# Pairing Two Helices with the Small Subunit of Exodeoxyribonuclease 7

How can a small protein hold on to a surface made of helices, where greasy side chains run alongside charged ones? That is the problem here. The target is the small subunit of exodeoxyribonuclease 7 from Bordetella bronchiseptica, which works with a large subunit to degrade single-stranded DNA. Its helices offer leucines, valines and alanines that would rather be buried, edged by acidic residues and a few basic ones. A binder has to cover the first group without leaving the second poorly matched.

Target sequence: MASSKQADPQTDARPLPQDFETALAELESLVSAMENGTLPLEQSLSAYRRGVELARVCQDRLAQAEQQVKVLEGDLLRPLDPAALDDE

Starting binder sequence: SDEEEEEERIREIRRLIKLLKEALEEFLEAAEKAKDEDDMAVILRILRAALRLIRDFIKAFKNDDDEVIRALKDKVEVLIDAFRAFISRQ

The binder is a minibinder whose helix 1 and helix 2 both lie against the target. On the target, L24, L27, A55, C58, L62 and V69 supply much of the greasy surface, while E28, E35, E66 and E73 supply negative charge and R56 and K70 positive charge. The structures here are computer models, and every effect on binding is a prediction drawn from them, not a laboratory measurement.

Each variant below is compared with the template, meaning the best design so far. The starting binder is the first template.

## 1. L24N

What happens when L24, in helix 1 of the binder, becomes a polar asparagine?

Prediction: L24N is predicted to be deleterious, so the template stays as it is. The original leucine packs against target Q59. N24 keeps that contact and adds a side-chain H-bond to Q59, yet the variant still ranks lower. A likely reason is that the shorter, polar side chain gives up greasy surface that one H-bond does not repay.

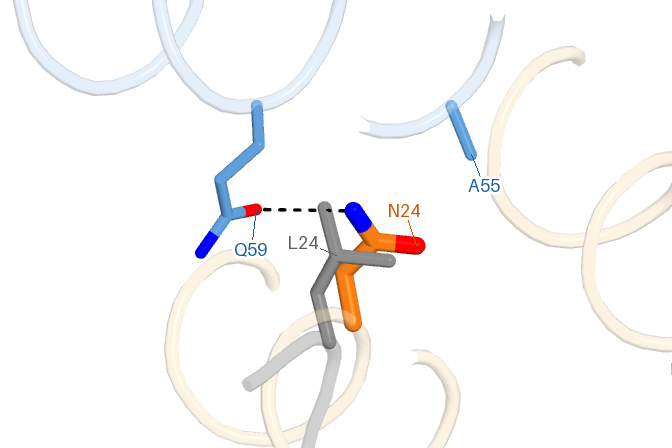
Close-up of the L24N edit, with the old side chain in gray, the new one in orange and target residues A55 and Q59 in blue. Each close-up shows one of several predicted models, with close polar atoms joined by dashes; the text follows the consensus of the predictions, so the two can differ.

## 2. A41I

A41 sits in helix 2 of the binder. What does a larger, greasy isoleucine do there?

Prediction: A41I is predicted to boost binding, and the edit is carried into the template. The small alanine only just reaches target M34, whereas I41 packs against it. The gain probably comes from the extra greasy surface offered to a greasy neighbor. One contact elsewhere, between binder I58 and target F20, is lost in the model.

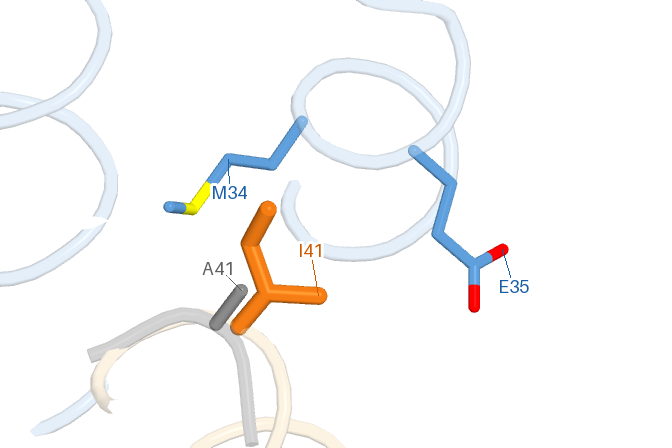
Close-up of the A41I edit, with target residues M34 and E35.

## 3. I43V + L44Q

Two neighbors in helix 2 change together: I43 is trimmed to valine, and L44 becomes polar glutamine. How does the pair fare?

Prediction: this variant ranks lower than the template, which is kept. V43 still touches target Y48, as I43 does. The larger change is at position 44, where leucine packs on target L27, V31, Y48 and G51. Q44 keeps Y48, picks up M34 and makes an H-bond to the backbone of A47, but loses the other three. Putting a polar side chain in a greasy spot may explain the predicted loss, though the edits are not tested apart.

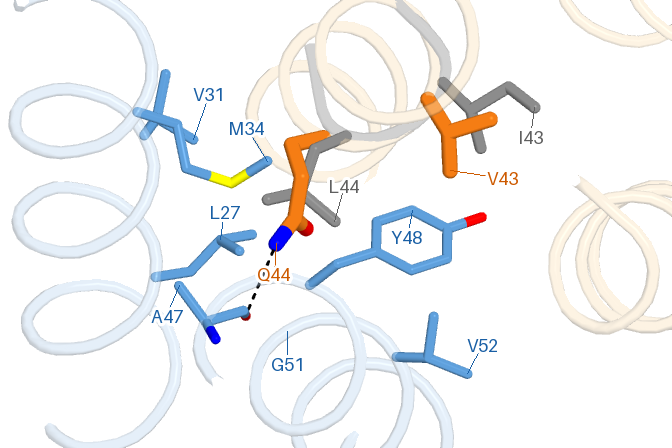
Close-up of the I43V and L44Q edits, with target residues L27, V31, M34, A47, Y48, G51 and V52.

## 4. L28R

Can L28, in helix 1 of the binder, be exchanged for a long, positively charged arginine?

Prediction: L28R is predicted to diminish binding by a large margin, and the template is unchanged. L28 packs on target R56 and Q59. R28 still lies against R56, but now two positive charges sit close together, and the contact with Q59 is gone. Swapping a greasy side chain for a charged one beside a like charge is a plausible cause.

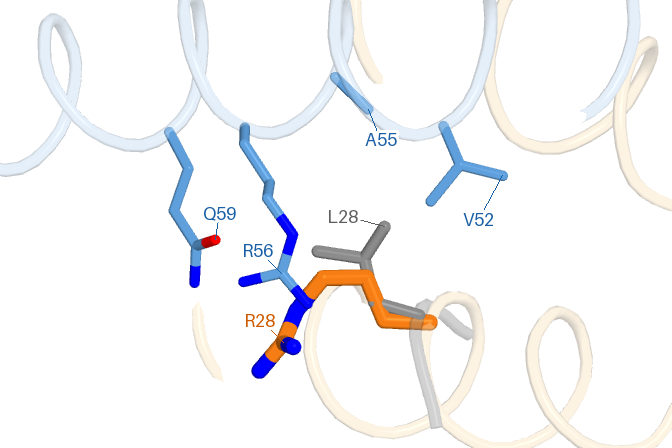
Close-up of the L28R edit, with target residues V52, A55, R56 and Q59.

## 5. E7L

E7 lies near the start of helix 1. Does a greasy leucine serve better than this acidic residue?

Prediction: E7L is predicted to be neutral, so the template does not change. E7 already packs on target L77, and L7 touches both L76 and L77. The greasier match looks sensible on paper, but contacts made by binder A31, L44 and L51 are lost elsewhere, which may offset it.

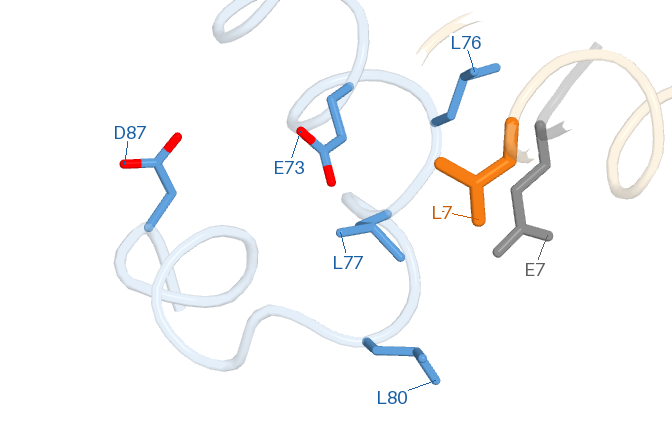
Close-up of the E7L edit, with target residues E73, L76, L77, L80 and D87.

## 6. R45E

What if the charge of R45, in helix 2 of the binder, is reversed?

Prediction: R45E is predicted to bind more weakly, and the template is retained. R45 packs on target E35 and forms a salt bridge with it. E45 places a second negative charge near E35 instead. Attraction giving way to repulsion is the simplest reading.

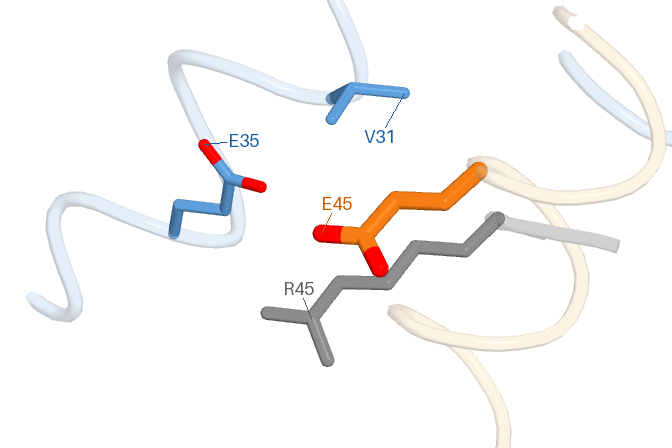
Close-up of the R45E edit, with target residues V31 and E35.

## 7. L28R + I54G

Here arginine at position 28 in helix 1 is joined by glycine at position 54 in helix 2. What does the combination do?

Prediction: the variant ranks far lower than the template, which stays in place. R28 packs on target R56 and makes an H-bond to Q59. I54 packs on target F20 and L62, while G54, with no side chain to offer, is left with only a marginal contact to F20. Lost greasy surface may contribute, but L28R alone already carries a large predicted loss, so the share due to I54G is unknown.

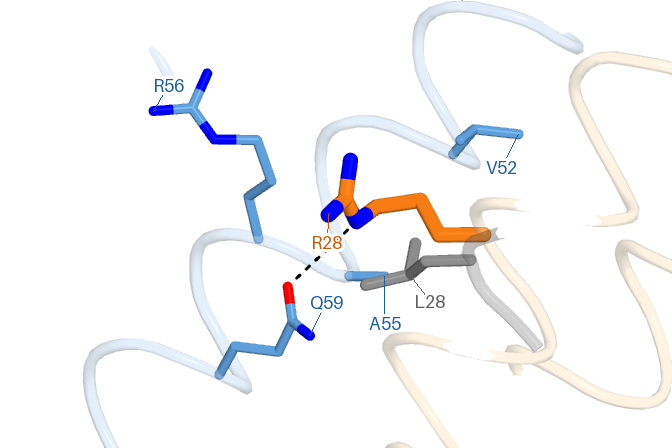
Close-up of the L28R edit in the variant that also carries I54G, with target residues V52, A55, R56 and Q59.

## 8. K21I

K21 is a positively charged residue in helix 1 of the binder. Is its charge needed?

Prediction: K21I is predicted to be neutral, and the template carries on without it. K21 packs on target L62 and E66 and forms a salt bridge with E66. I21 keeps both packing contacts but cannot form the salt bridge. In the model, binder R14 forms one with E66 instead, which may be why the lost charge costs so little.

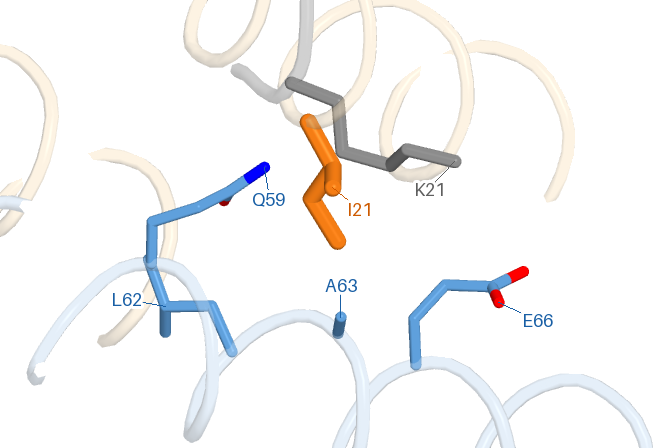
Close-up of the K21I edit, with target residues Q59, L62, A63 and E66.

## 9. R48F + L51Y

Two aromatic residues enter helix 2 together, at positions 48 and 51. Does the added bulk help?

Prediction: the pair is predicted to be deleterious, so the template is kept. R48 packs on target L27, E28 and V31 and has a salt bridge with E28. F48 touches L24, L27 and E28 but has no charge to offer. Y51 holds the target contacts of L51 and adds F20, A23 and L54. More contact therefore does not mean a better rank here. The lost charge pairing is one possible reason, but the two edits cannot be separated.

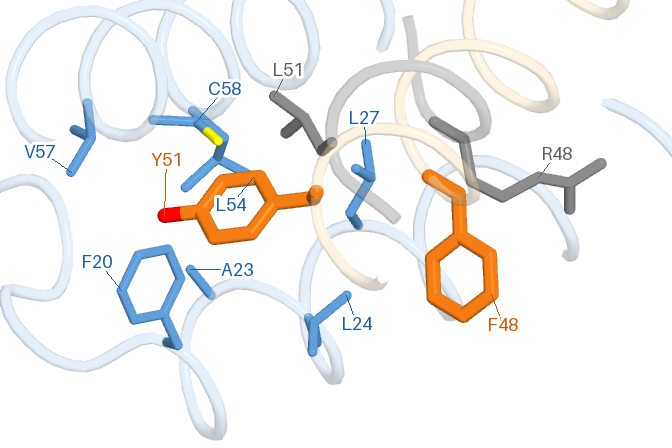
Close-up of the R48F and L51Y edits, with target residues F20, A23, L24, L27, L54, V57 and C58.

## 10. L24I

Position 24 again, this time with a greasy side chain of the same size but different branching. Is isoleucine an acceptable stand-in for leucine?

Prediction: L24I is predicted to diminish binding, and L24 remains in the template. Both residues pack on target Q59, so the direct contact does not explain the result. The change in side-chain shape may matter, since several contacts shift elsewhere, including the loss of the one between binder L28 and target Q59.

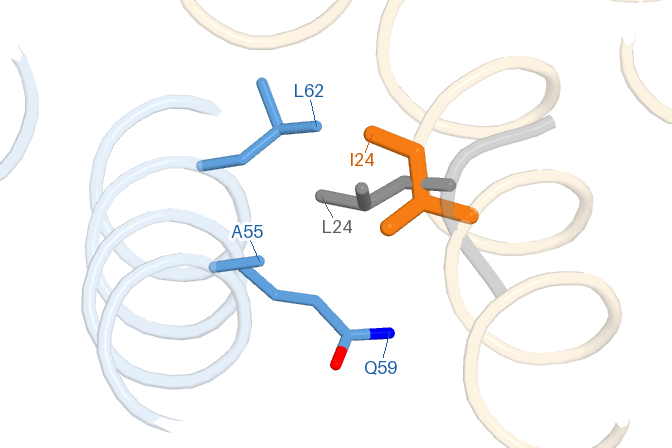
Close-up of the L24I edit, with target residues A55, Q59 and L62.

## 11. E7L + I17L

E7L returns, now with I17L further along helix 1. What does the pair do?

Prediction: the variant ranks higher than the template, and both edits are carried forward. L7 sits at the margin of target E73, L76, L77 and L80. L17 packs on E66 and V69, just as I17 does. E7L alone is predicted to be neutral, so the gain appears only once I17L is present, although I17L is never tested by itself. The contacts at position 17 do not show why. Nearby, binder R14 gains a salt bridge with E66.

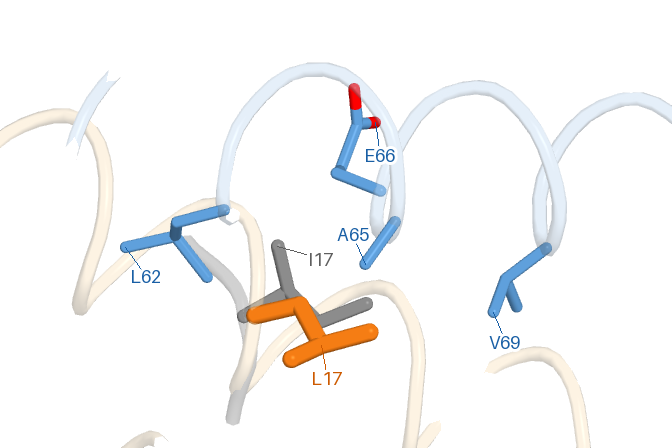
Close-up of the I17L edit, with target residues L62, A65, E66 and V69.

## 12. A34I + I54M

A34 lies in the loop between the binder's helices, and I54 lies in helix 2. What follows when they become isoleucine and methionine?

Prediction: the variant is predicted to bind more weakly, leaving the template alone. I34, like A34, has only a slight contact with target Y48. M54 keeps the contacts of I54 with F20 and L62. These contacts do not account for the loss, and neither edit can be singled out.

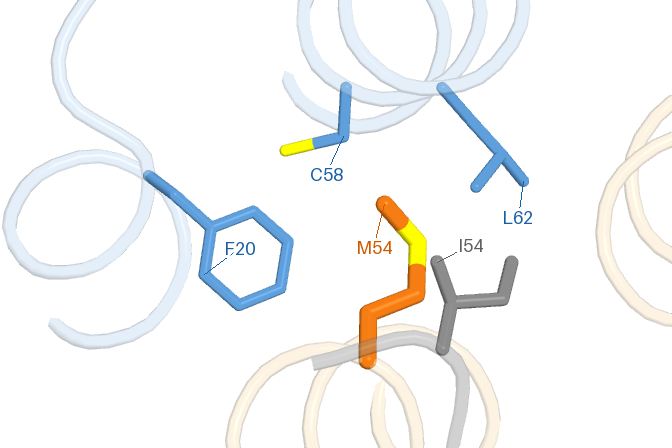
Close-up of the I54M edit, with target residues F20, C58 and L62.

## 13. L28R

The template has changed since L28R was first tried. Does arginine now fit at position 28?

Prediction: L28R is again predicted to be deleterious. The template keeps its leucine, which packs on target A55, R56 and Q59. R28 is left with an H-bond to Q59, and the salt bridge between binder E25 and target R56 disappears. Lost greasy packing is the likely cost, one that a polar contact does not cover.

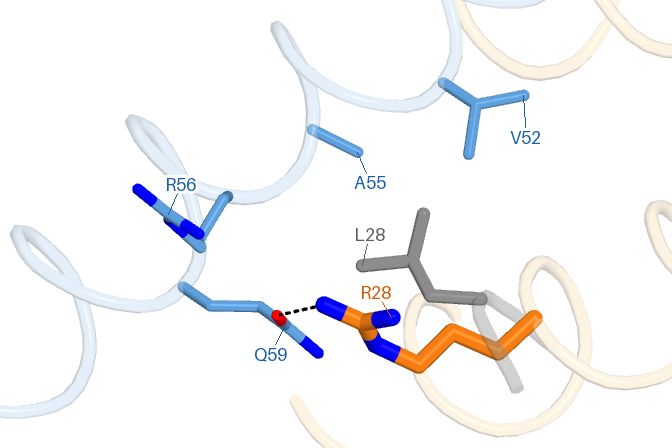
Close-up of the L28R edit on the updated template, with target residues V52, A55, R56 and Q59.

## 14. E37M + R45E

The charge reversal at position 45 comes back alongside E37M, also in helix 2. Does the pairing alter the picture?

Prediction: the variant is predicted to be neutral, and the template stands. M37 packs on target S44 and L45, where E37 has only marginal contacts. E45 again gives up the salt bridge with target E35 and sits near its like charge. The new packing may offset that cost, but E37M is not tested alone.

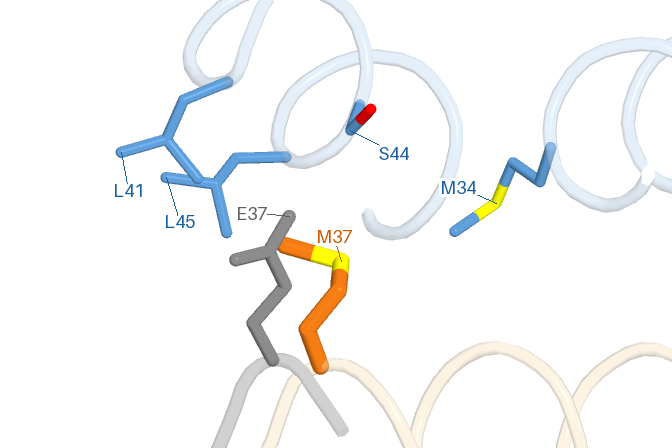
Close-up of the E37M edit, with target residues M34, L41, S44 and L45.

## 15. L20V

L20 is a greasy residue in helix 1. What does trimming it to valine change?

Prediction: L20V is predicted to make little difference, so L20 stays in the template. L20 only grazes target L62, while V20 packs on it. Both are greasy, which fits the small effect.

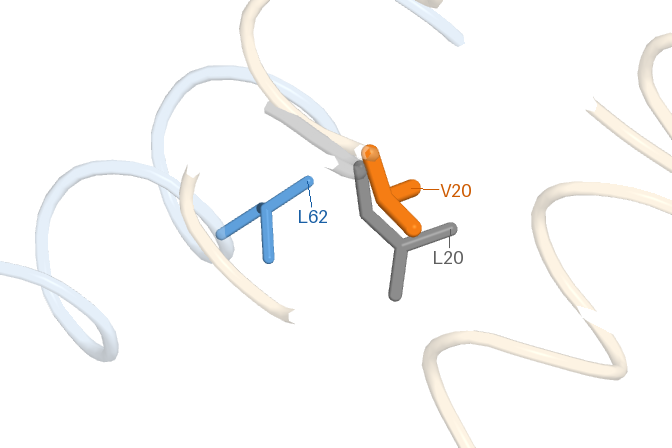
Close-up of the L20V edit, with target residue L62.

## 16. L24I

Does isoleucine at position 24 fare differently on the updated template?

Prediction: L24I is predicted to cause a large loss, and the template keeps L24. I24 still packs on target Q59. Around it, however, binder E25 loses its salt bridge with R56 and its H-bond to Q59, and the backbone of K21 loses its H-bond to Q59. A poorer fit of the branched side chain could underlie this.

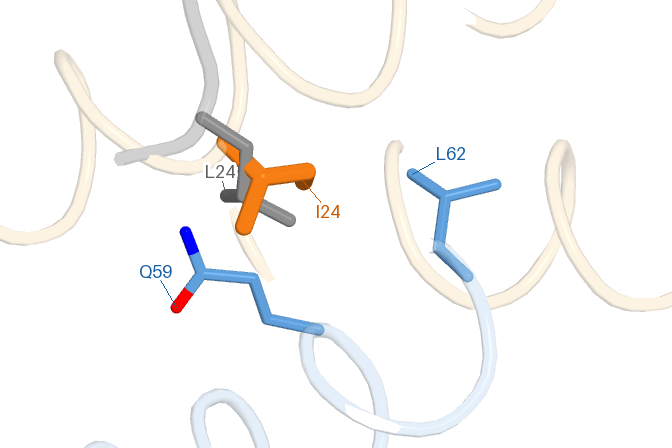
Close-up of the L24I edit on the updated template, with target residues Q59 and L62.

## 17. L28Y

One more replacement for L28: can a large aromatic residue take its place?

Prediction: L28Y ranks far lower than the template, which is unchanged. Y28 packs on target V52 and R56 and makes an H-bond to R56, but loses A55 and Q59. As with arginine, a side chain with a polar group replaces a purely greasy one, and the new H-bond does not make up for it in the prediction.

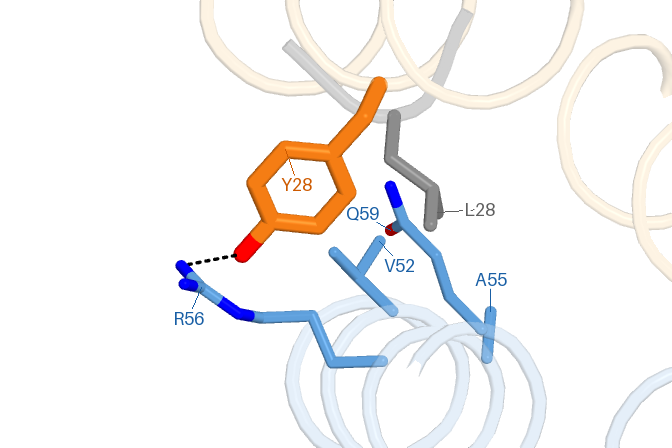
Close-up of the L28Y edit, with target residues V52, A55, R56 and Q59.

## What does this target want from a binder?

The best design by prediction is the starting binder with A41I, E7L and I17L.

Final binder sequence: SDEEEELERIREIRRLLKLLKEALEEFLEAAEKAKDEDDMIVILRILRAALRLIRDFIKAFKNDDDEVIRALKDKVEVLIDAFRAFISRQ

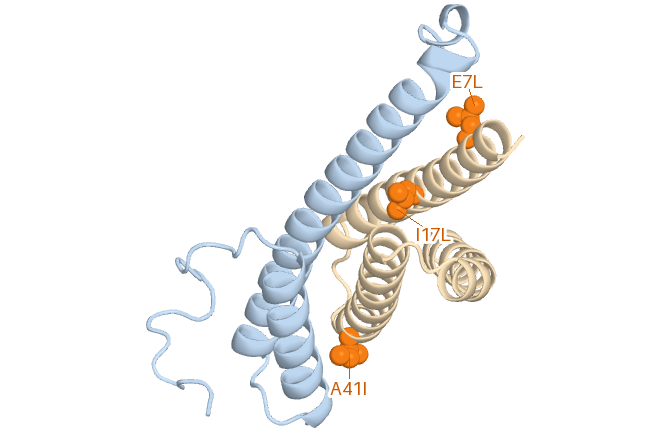
The whole final complex, with the target in pale blue, the binder in pale orange and the side chains that differ from the start as orange spheres.

The predictions favor a greasy core with matched charges at its edge. In helix 1, positions 24 and 28 are the most sensitive of those tested. Both favor leucine: asparagine and isoleucine rank lower at 24, as do arginine and tyrosine at 28, even where they gain an H-bond to the target. Position 17 appears to favor leucine over isoleucine, though only in company with E7L. Positions 7, 20 and 21 look more tolerant.

In helix 2, position 41 favors a greasy side chain large enough to reach target M34. Position 44 probably wants one too, but its only test came with a second edit. Position 45 favors a positive charge facing target E35. Reversing it is predicted to be costly alone, and neutral when E37M is present. At 48 and 51, the paired aromatic edits rank lower, which advises caution about bulk without showing which edit is at fault. The same doubt covers changes at 34 and 54.

What should be avoided, then? Mainly polar or charged replacements for buried leucines, and like charges set face to face. Nor should contacts simply be tallied: some variants gain them and still rank lower, and K21I loses a salt bridge at no predicted cost.